# Tuning a minibinder against a bacterial PemK family protein

The target was a PemK family protein from bacteria: MISEGQIVLFKFPQTDKKEGKLCPALLLRELPGKFNDWLICMISSNIDQQIPVLDELVTPDASDFIQSGLKAPSIIRASRLAFVDGNVLVGTLGQINTERLYKIKQKLSKWILGA

The starting binder had 64 residues: MDLFDVLYELYQEGRDFMEENYPGYEKVMFILDLPPDSDYDYMYIIVKNKDGKYEVDELTFRRN

Predicted complex (target, then binder):
């Protein structure tokens, strides 16, 4: 069973008709309704893409780095949200701690609501 | 209104659009682009046609 705060792999669509590319993402929320969709945000090891007001940097010295399953310094791209069909989720890498998940959700809330 | 209410409205709009305009397509994902200093929100709809190729459509929403 997957849950909020987990870091998962999902198949990101590619336009050249090949199978999707495996990409890491953070699970933010399961969407209610008759579809099995999840709100996620993308994760990137290209830290130059960081938008500091919103994105969350996870470095090897963080207390939740090892449990996250990330293998390099990474940014959780809260600026890059998506809703994905649960069928494209392939597996779990790990999880972030609850404090970090809350921080991400708080930054998203302030940014979207204009606070 | 909280974060989930805002995002869920966008999700419902995107899902409704997909179901109405892409019947029979595999609905794969919706990518949000919410620029901080814009009057508009964007959503990129990704579906898979019966040849197995991905197609992308774009929705634009006026921000309040």
């Amino acid at each position: 069973m997957i849950s909020e705060g987990q870091i998962v792999l999902f198949k990101f669509p590619q336009t050249d008709k090949k199978e999707g590319k495996l990409c890491p993402a953070l699970l933010l929320r399961e969407l209610p309704g008759k579809f099995n969709d999840w709100l996620i945000c993308m994760i990137s090891s290209n830290i130059d893409q960081q938008i500091p007001v919103l994105d969350e940097l996870v470095t090897p010295d963080a207390s939740d780095f090892i449990q996250s399953g990330l293998k390099a310094p990474s940014i959780i791209r809260a600026s890059r949200l998506a809703f994905v069909d649960g069928n494209v989720l392939v597996g779990t890498l790990g999880q972030i701690n609850t404090e970090r998940l809350y921080k991400i959700k708080q930054k998203l809330s302030k940014w979207i609501l204009g606070a | 209104m909280d974060l989930f209410d805002v995002l869920y409205e966008l999700y419902q709009e995107g899902r409704d659009f997909m179901e109405e305009n892409y019947p029979g397509y595999e609905k794969v994902m919706f990518i949000l682009d919410l620029p901080p200093d814009s009057d508009y929100d964007y959503m990129y709809i990704i579906v898979k046609n019966k040849d197995g190729k991905y197609e992308v459509d774009e929705l634009t929403f006026r921000r309040n």

The site combined an exposed strand edge with a largely hydrophobic surface beside it. The binder's first strand paired with the target through backbone hydrogen bonds to target L81, F83 and D85. Its first helix ran from the target's C-terminal helix, around I112, across target L39 and L31 to F35 and the acidic D37. On the other side of the paired strands, the binder's sheet met target F10, F12 and P13.

Nothing was measured in the lab: all structures and outcomes here are computed predictions. Each candidate carried substitutions chosen by a script and was compared with the parent, the best design up to that point.

## 1. F30Y/L32M

With F30Y/L32M, computed binding went down sharply. Binder F30 and L32 had formed backbone hydrogen bonds with target F83 and L81 while resting against their side chains. The candidate could not be placed reliably on the target. An added hydroxyl or a more flexible chain may have disturbed this hydrophobic seam, but their effects could not be separated.

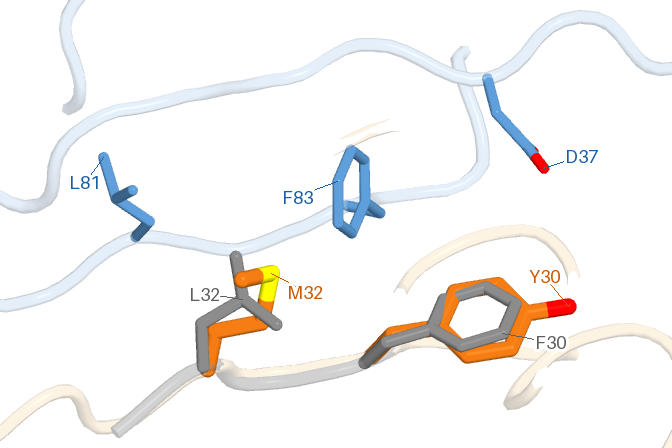
F30Y and L32M beside target D37, L81 and F83, with old side chains in gray, new ones in orange and target residues in blue. In every panel, a dashed line is a polar contact in that particular model; only those that persist from model to model count as bonds in the text.

## 2. F4K/I31M

F4K/I31M left predicted binding about the same, so the parent stayed. Binder F4 had lain against target R29 and P32, whereas lysine put a positive charge near that arginine. Binder Y8 also lost its hydrogen bond to the target P32 backbone. Methionine at binder position 31 preserved the contact with target F12. The contacts did not explain why the apparent drawbacks cost so little.

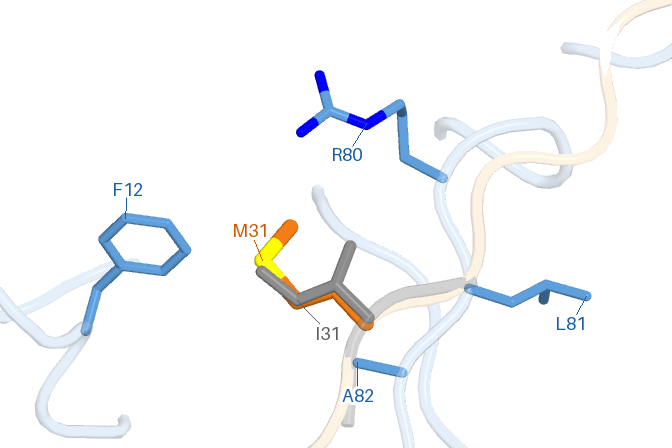
I31M with target F12, R80, L81 and A82.

## 3. L7D/R15H

The L7D/R15H candidate was predicted to bind far more weakly, and its position on the target was uncertain. Binder L7 had nestled against target L39 and I112, a poor setting for a carboxylate. Binder R15 had touched target F35 and formed a salt bridge with D37, which a shorter, mostly neutral histidine would struggle to maintain. Either change could have been responsible.

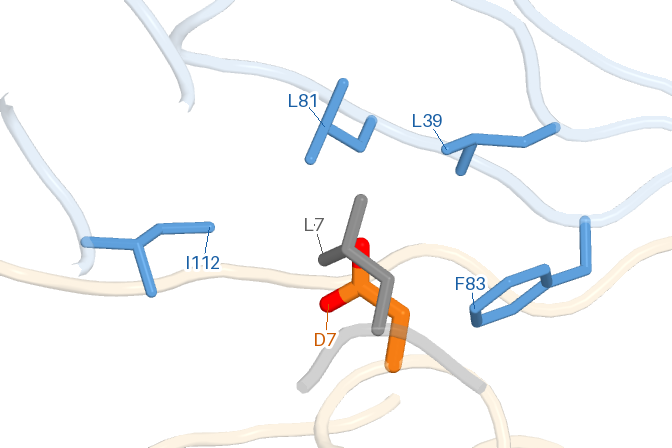
L7D among target L39, L81, F83 and I112.

## 4. Y11K/L32H

Y11K/L32H made the modelled interaction much weaker, leaving no dependable bound arrangement. Binder Y11 had laid its ring against target L31 and F83 and hydrogen bonded to D37. Lysine could complement the acid but could not replace the ring. Histidine, meanwhile, brought polarity where binder L32 had met target L81 and F83, so both substitutions plausibly sacrificed hydrophobic contact.

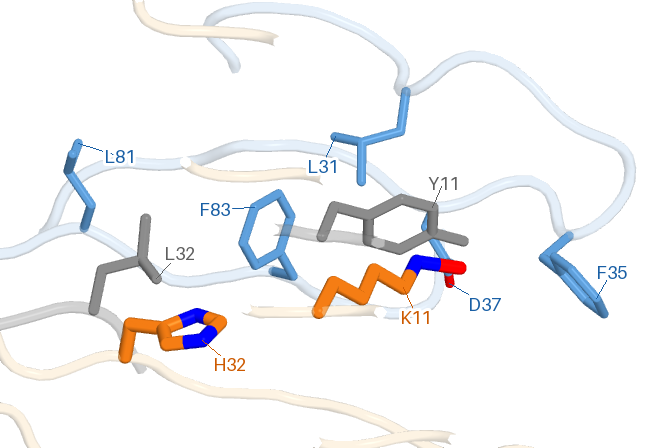
Y11K and L32H with target L31, F35, D37, L81 and F83.

## 5. K27I/M43L

K27I/M43L was predicted to weaken binding. Binder position 27 only grazed target D85 with either side chain. Leucine gave up the faint contact between binder M43 and target F83, and binder E19 came away from target F35. These small shifts offered no firm explanation.

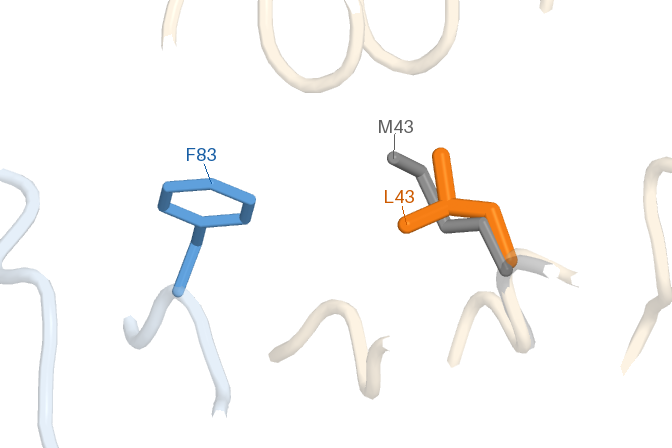
M43L near target F83.

## 6. D2W/L34V

Computed binding hardly moved with D2W/L34V, and neither substitution was kept. Binder D2 had just brushed target L113, while tryptophan covered both S109 and L113. The shorter valine at binder position 34 lost most of its contact with target W111, and binder V28 lost its backbone hydrogen bond to target D85. Gains and losses may have cancelled.

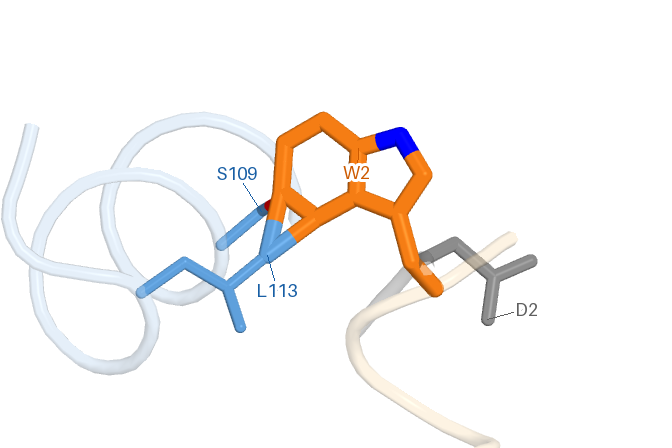
D2W beside target S109 and L113.

## 7. D2E/I31T

The D2E/I31T candidate was predicted to bind about as tightly as the parent, which remained in place. Either acid at binder position 2 scarcely reached target L113. Threonine shifted the contact of binder position 31 from target F12 to A82, suggesting that a smaller, more polar residue was tolerable there.

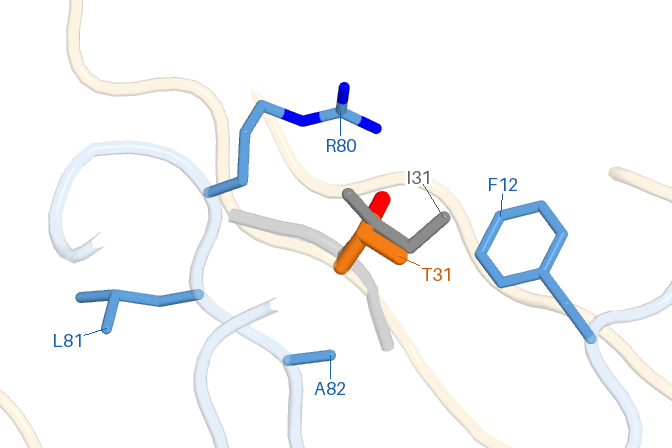
I31T near target F12, R80, L81 and A82.

## 8. L3A/V28L

With L3A/V28L, computed binding went up, and this candidate became the parent. Binder L3 had touched target L108, S109 and I112, whereas alanine met S109, I112 and L113. Its small side chain may have let the two helices settle together more comfortably. Binder position 28 kept its backbone hydrogen bond to target D85, and binder M43 gained firmer contact with target F83. Neither substitution could be credited alone.

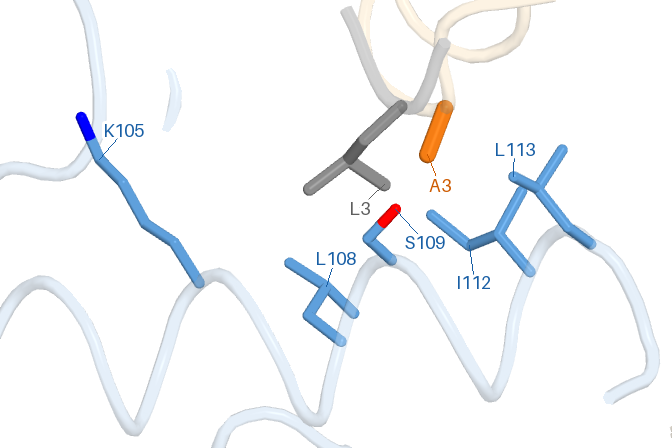
L3A beside target K105, L108, S109, I112 and L113.

## 9. M29Q/L32V

M29Q/L32V was predicted to impair binding. Binder M29 had reached into a cluster of target F10, F12, P13 and V84. Glutamine hydrogen bonded to the target K11 backbone but lost both aromatic rings, probably a poor trade in such nonpolar surroundings. Binder V32 retained leucine's partners, while binder L28 lost its bond to target D85.

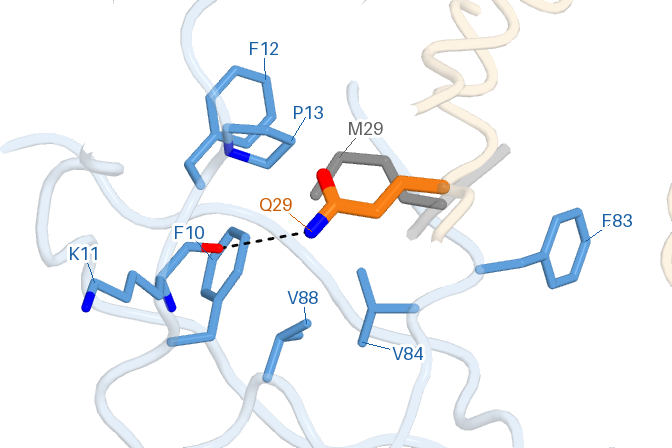
M29Q among target F10, K11, F12, P13 and V84.

## 10. A3L/L28K

The modelled interaction got much weaker with A3L/L28K. Leucine at binder position 3 returned to target L108 and left L113, while lysine at 28 preserved the backbone bond to target D85. The result fitted a preference for alanine at position 3, although the new charge could also have mattered. The contacts did not explain the size of the drop.

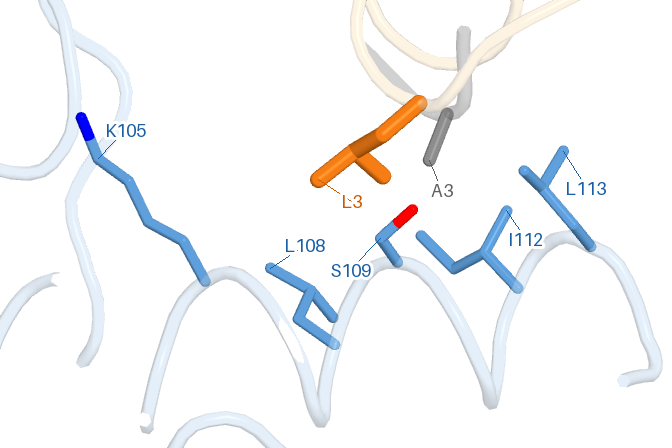
A3L with target K105, L108, S109, I112 and L113.

## 11. Y11V/Y54L

Y11V/Y54L was predicted to weaken binding greatly, and no trustworthy placement emerged. Valine lacked both the reach of binder Y11 toward target L31 and F83 and its hydroxyl for D37, making it a plausible cause. However, binder Y54, which had touched target P13 and Q14, changed at the same time.

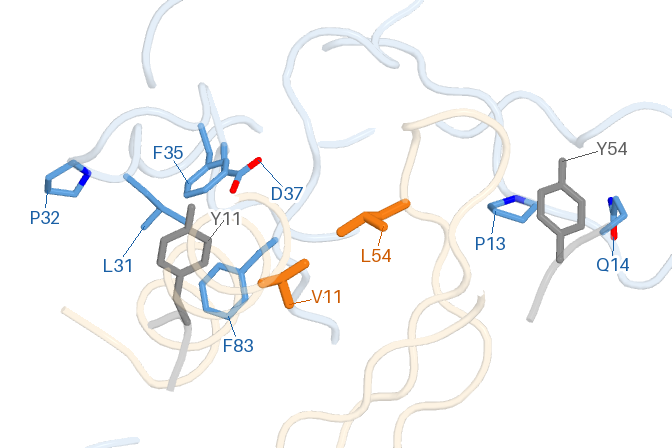
Y11V and Y54L laid onto the parent's pose, with target P13, Q14, L31, D37 and F83.

## 12. L28V/Y54I

The L28V/Y54I candidate was predicted to bind far more tightly and became the parent, now differing from the start by L3A/Y54I. Binder I54 kept target P13, a natural partner for an aliphatic side chain, and let go of Q14. The restored binder V28 only skimmed target F12 and D85, without the backbone bond.

Farther away, binder F4 moved from target L39 and K105 to L31 and P32, and binder L7 picked up target L39. A better seated helix may have contributed, since the local contacts alone did not explain the gain.

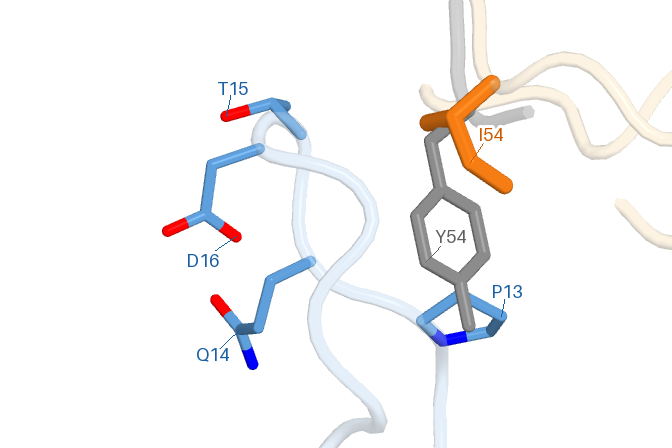
Y54I beside target P13, Q14, T15 and D16.

## 13. D2T/K27I

D2T/K27I sent computed binding steeply down. Binder position 2 stayed at the fringe of target L113. In this parent, binder K27 lay against target F12 and V88, but isoleucine found no consistent partner, and binder L7 slipped off target L39. Together with candidate 5, this suggested that lysine's length or charge was useful, though K27I was not tested alone.

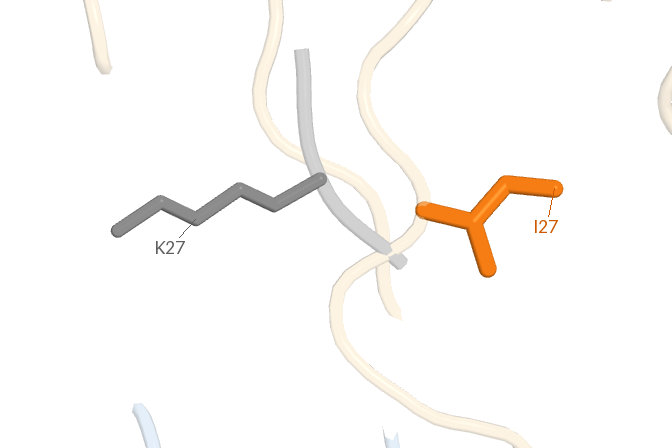
K27I, with the parent binder laid onto the candidate's pose.

## 14. F30M/P36S

The modelled interaction was essentially unchanged by F30M/P36S, and the parent was retained. Binder M30 kept both the backbone bond and the side-chain contact with target F83, while binder S36 touched target W111 as proline had. Position 30 apparently could do without a ring when the replacement was hydrophobic.

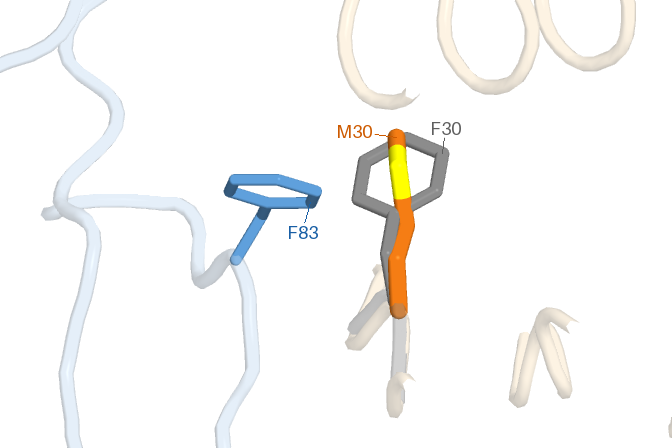
F30M beside target F83.

## 15. D33T/Y44D

D33T/Y44D was predicted to strengthen binding, and both substitutions were carried forward. Neither binder position had been in stable contact with the target, and afterwards only T33 lightly touched target S79 and R80. Elsewhere, binder K27 left target F12 to form a salt bridge with D37 and a hydrogen bond to the F83 backbone, and binder Y8 gained target L31. The benefit may therefore have been indirect, and it could not be assigned to either substitution.

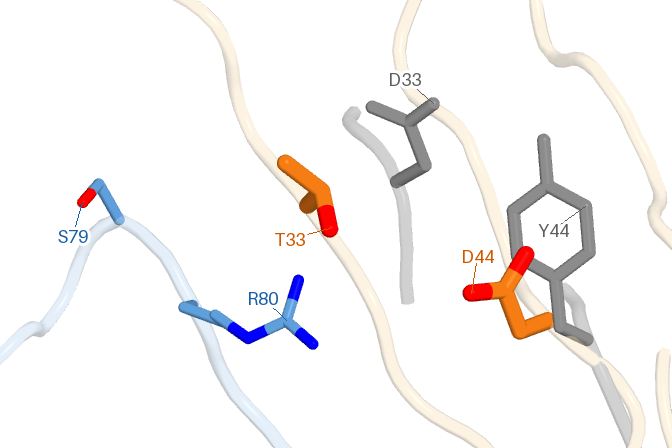
D33T and Y44D with target S79 and R80.

## 16. L7F/I46P

With L7F/I46P, the modelled interaction got weaker. Binder F7 added target L39, F83 and L108 to leucine's partners, L81 and I112. Yet binder A3 lost target I112, and binder Y8 lost target L31 and its bond to P32, as though the ring had displaced the helix. Proline at binder position 46 gave up target P13 and, lacking a backbone NH, may also have disrupted its strand.

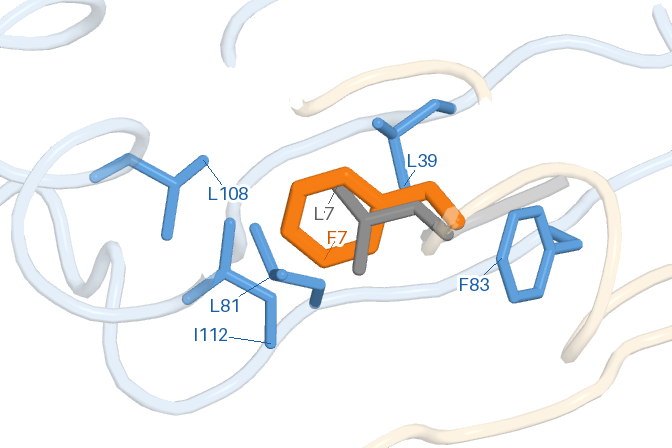
L7F among target L39, L81, F83, L108 and I112.

## 17. M29N/L34Y

M29N/L34Y was predicted to impair binding severely. Binder M29 had contacted target F10, F12, P13, A82 and V84, of which the short, polar asparagine kept only P13. Binder L34 had touched target L54, S79 and W111 and made a backbone bond to S79, while tyrosine met only target L81. Both ends of the binder's pairing strand seemed to lose their hold.

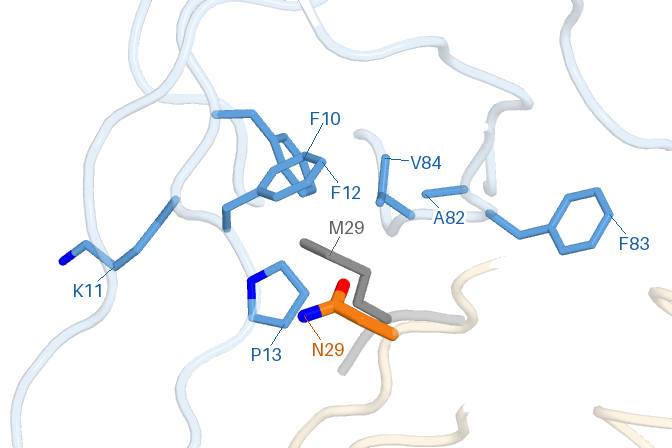
M29N with target F10, F12, P13, A82 and V84.

## 18. I31W/V56Q

Computed binding went down with I31W/V56Q. Tryptophan at binder position 31 kept target M42 and R80 but exchanged F12 for A82, and binder position 56 remained marginal to target T15. Binder K27 lost its polar links to target D37 and F83. Since methionine and threonine had been tolerated at position 31 in an earlier parent, tryptophan's bulk was a reasonable suspect.

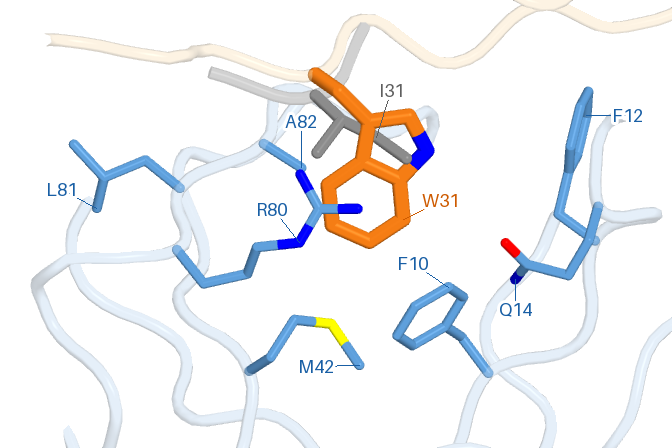
I31W among target F12, M42, R80 and A82.

## What this target wants from a binder

The best design was candidate 15, carrying L3A/D33T/Y44D/Y54I, and it was predicted to bind far more tightly than the start, with a confidently modelled interface.

Its sequence was: MDAFDVLYELYQEGRDFMEENYPGYEKVMFILTLPPDSDYDYMDIIVKNKDGKIEVDELTFRRN

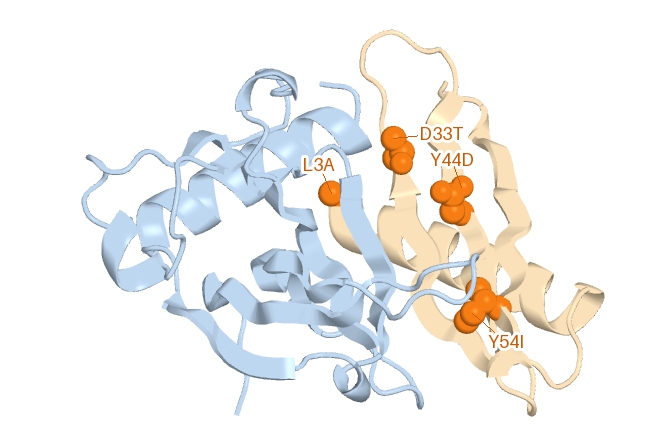
The final complex, with the target in pale blue, the binder in pale orange and side chains that differ from the start as orange spheres.

The predictions favored a binder strand paired with target S79, L81 and F83 through the backbones of binder L34, L32 and F30. Along that strand they favored a long nonpolar residue at 29 for the target F10, F12 and V84 cluster, phenylalanine or methionine at 30, moderate size at 31, and leucines at 32 and 34. Lysine at 27 could reach target D37, and isoleucine at 46 covered target P13.

On the binder helix, the favored pattern was a small residue at 3 and leucine at 7 against target I112, with Y11 and R15 supplying a hydrogen bond and a salt bridge to target D37. Binder T33, D44 and I54 came with predicted gains, though their individual roles remained unclear.

Because substitutions came in pairs, the warnings are inferences. The predictions argued against polar or charged replacements at binder positions 7, 29 and 32, removal of Y11 or K27, a very bulky residue at 31, and proline within the sheet.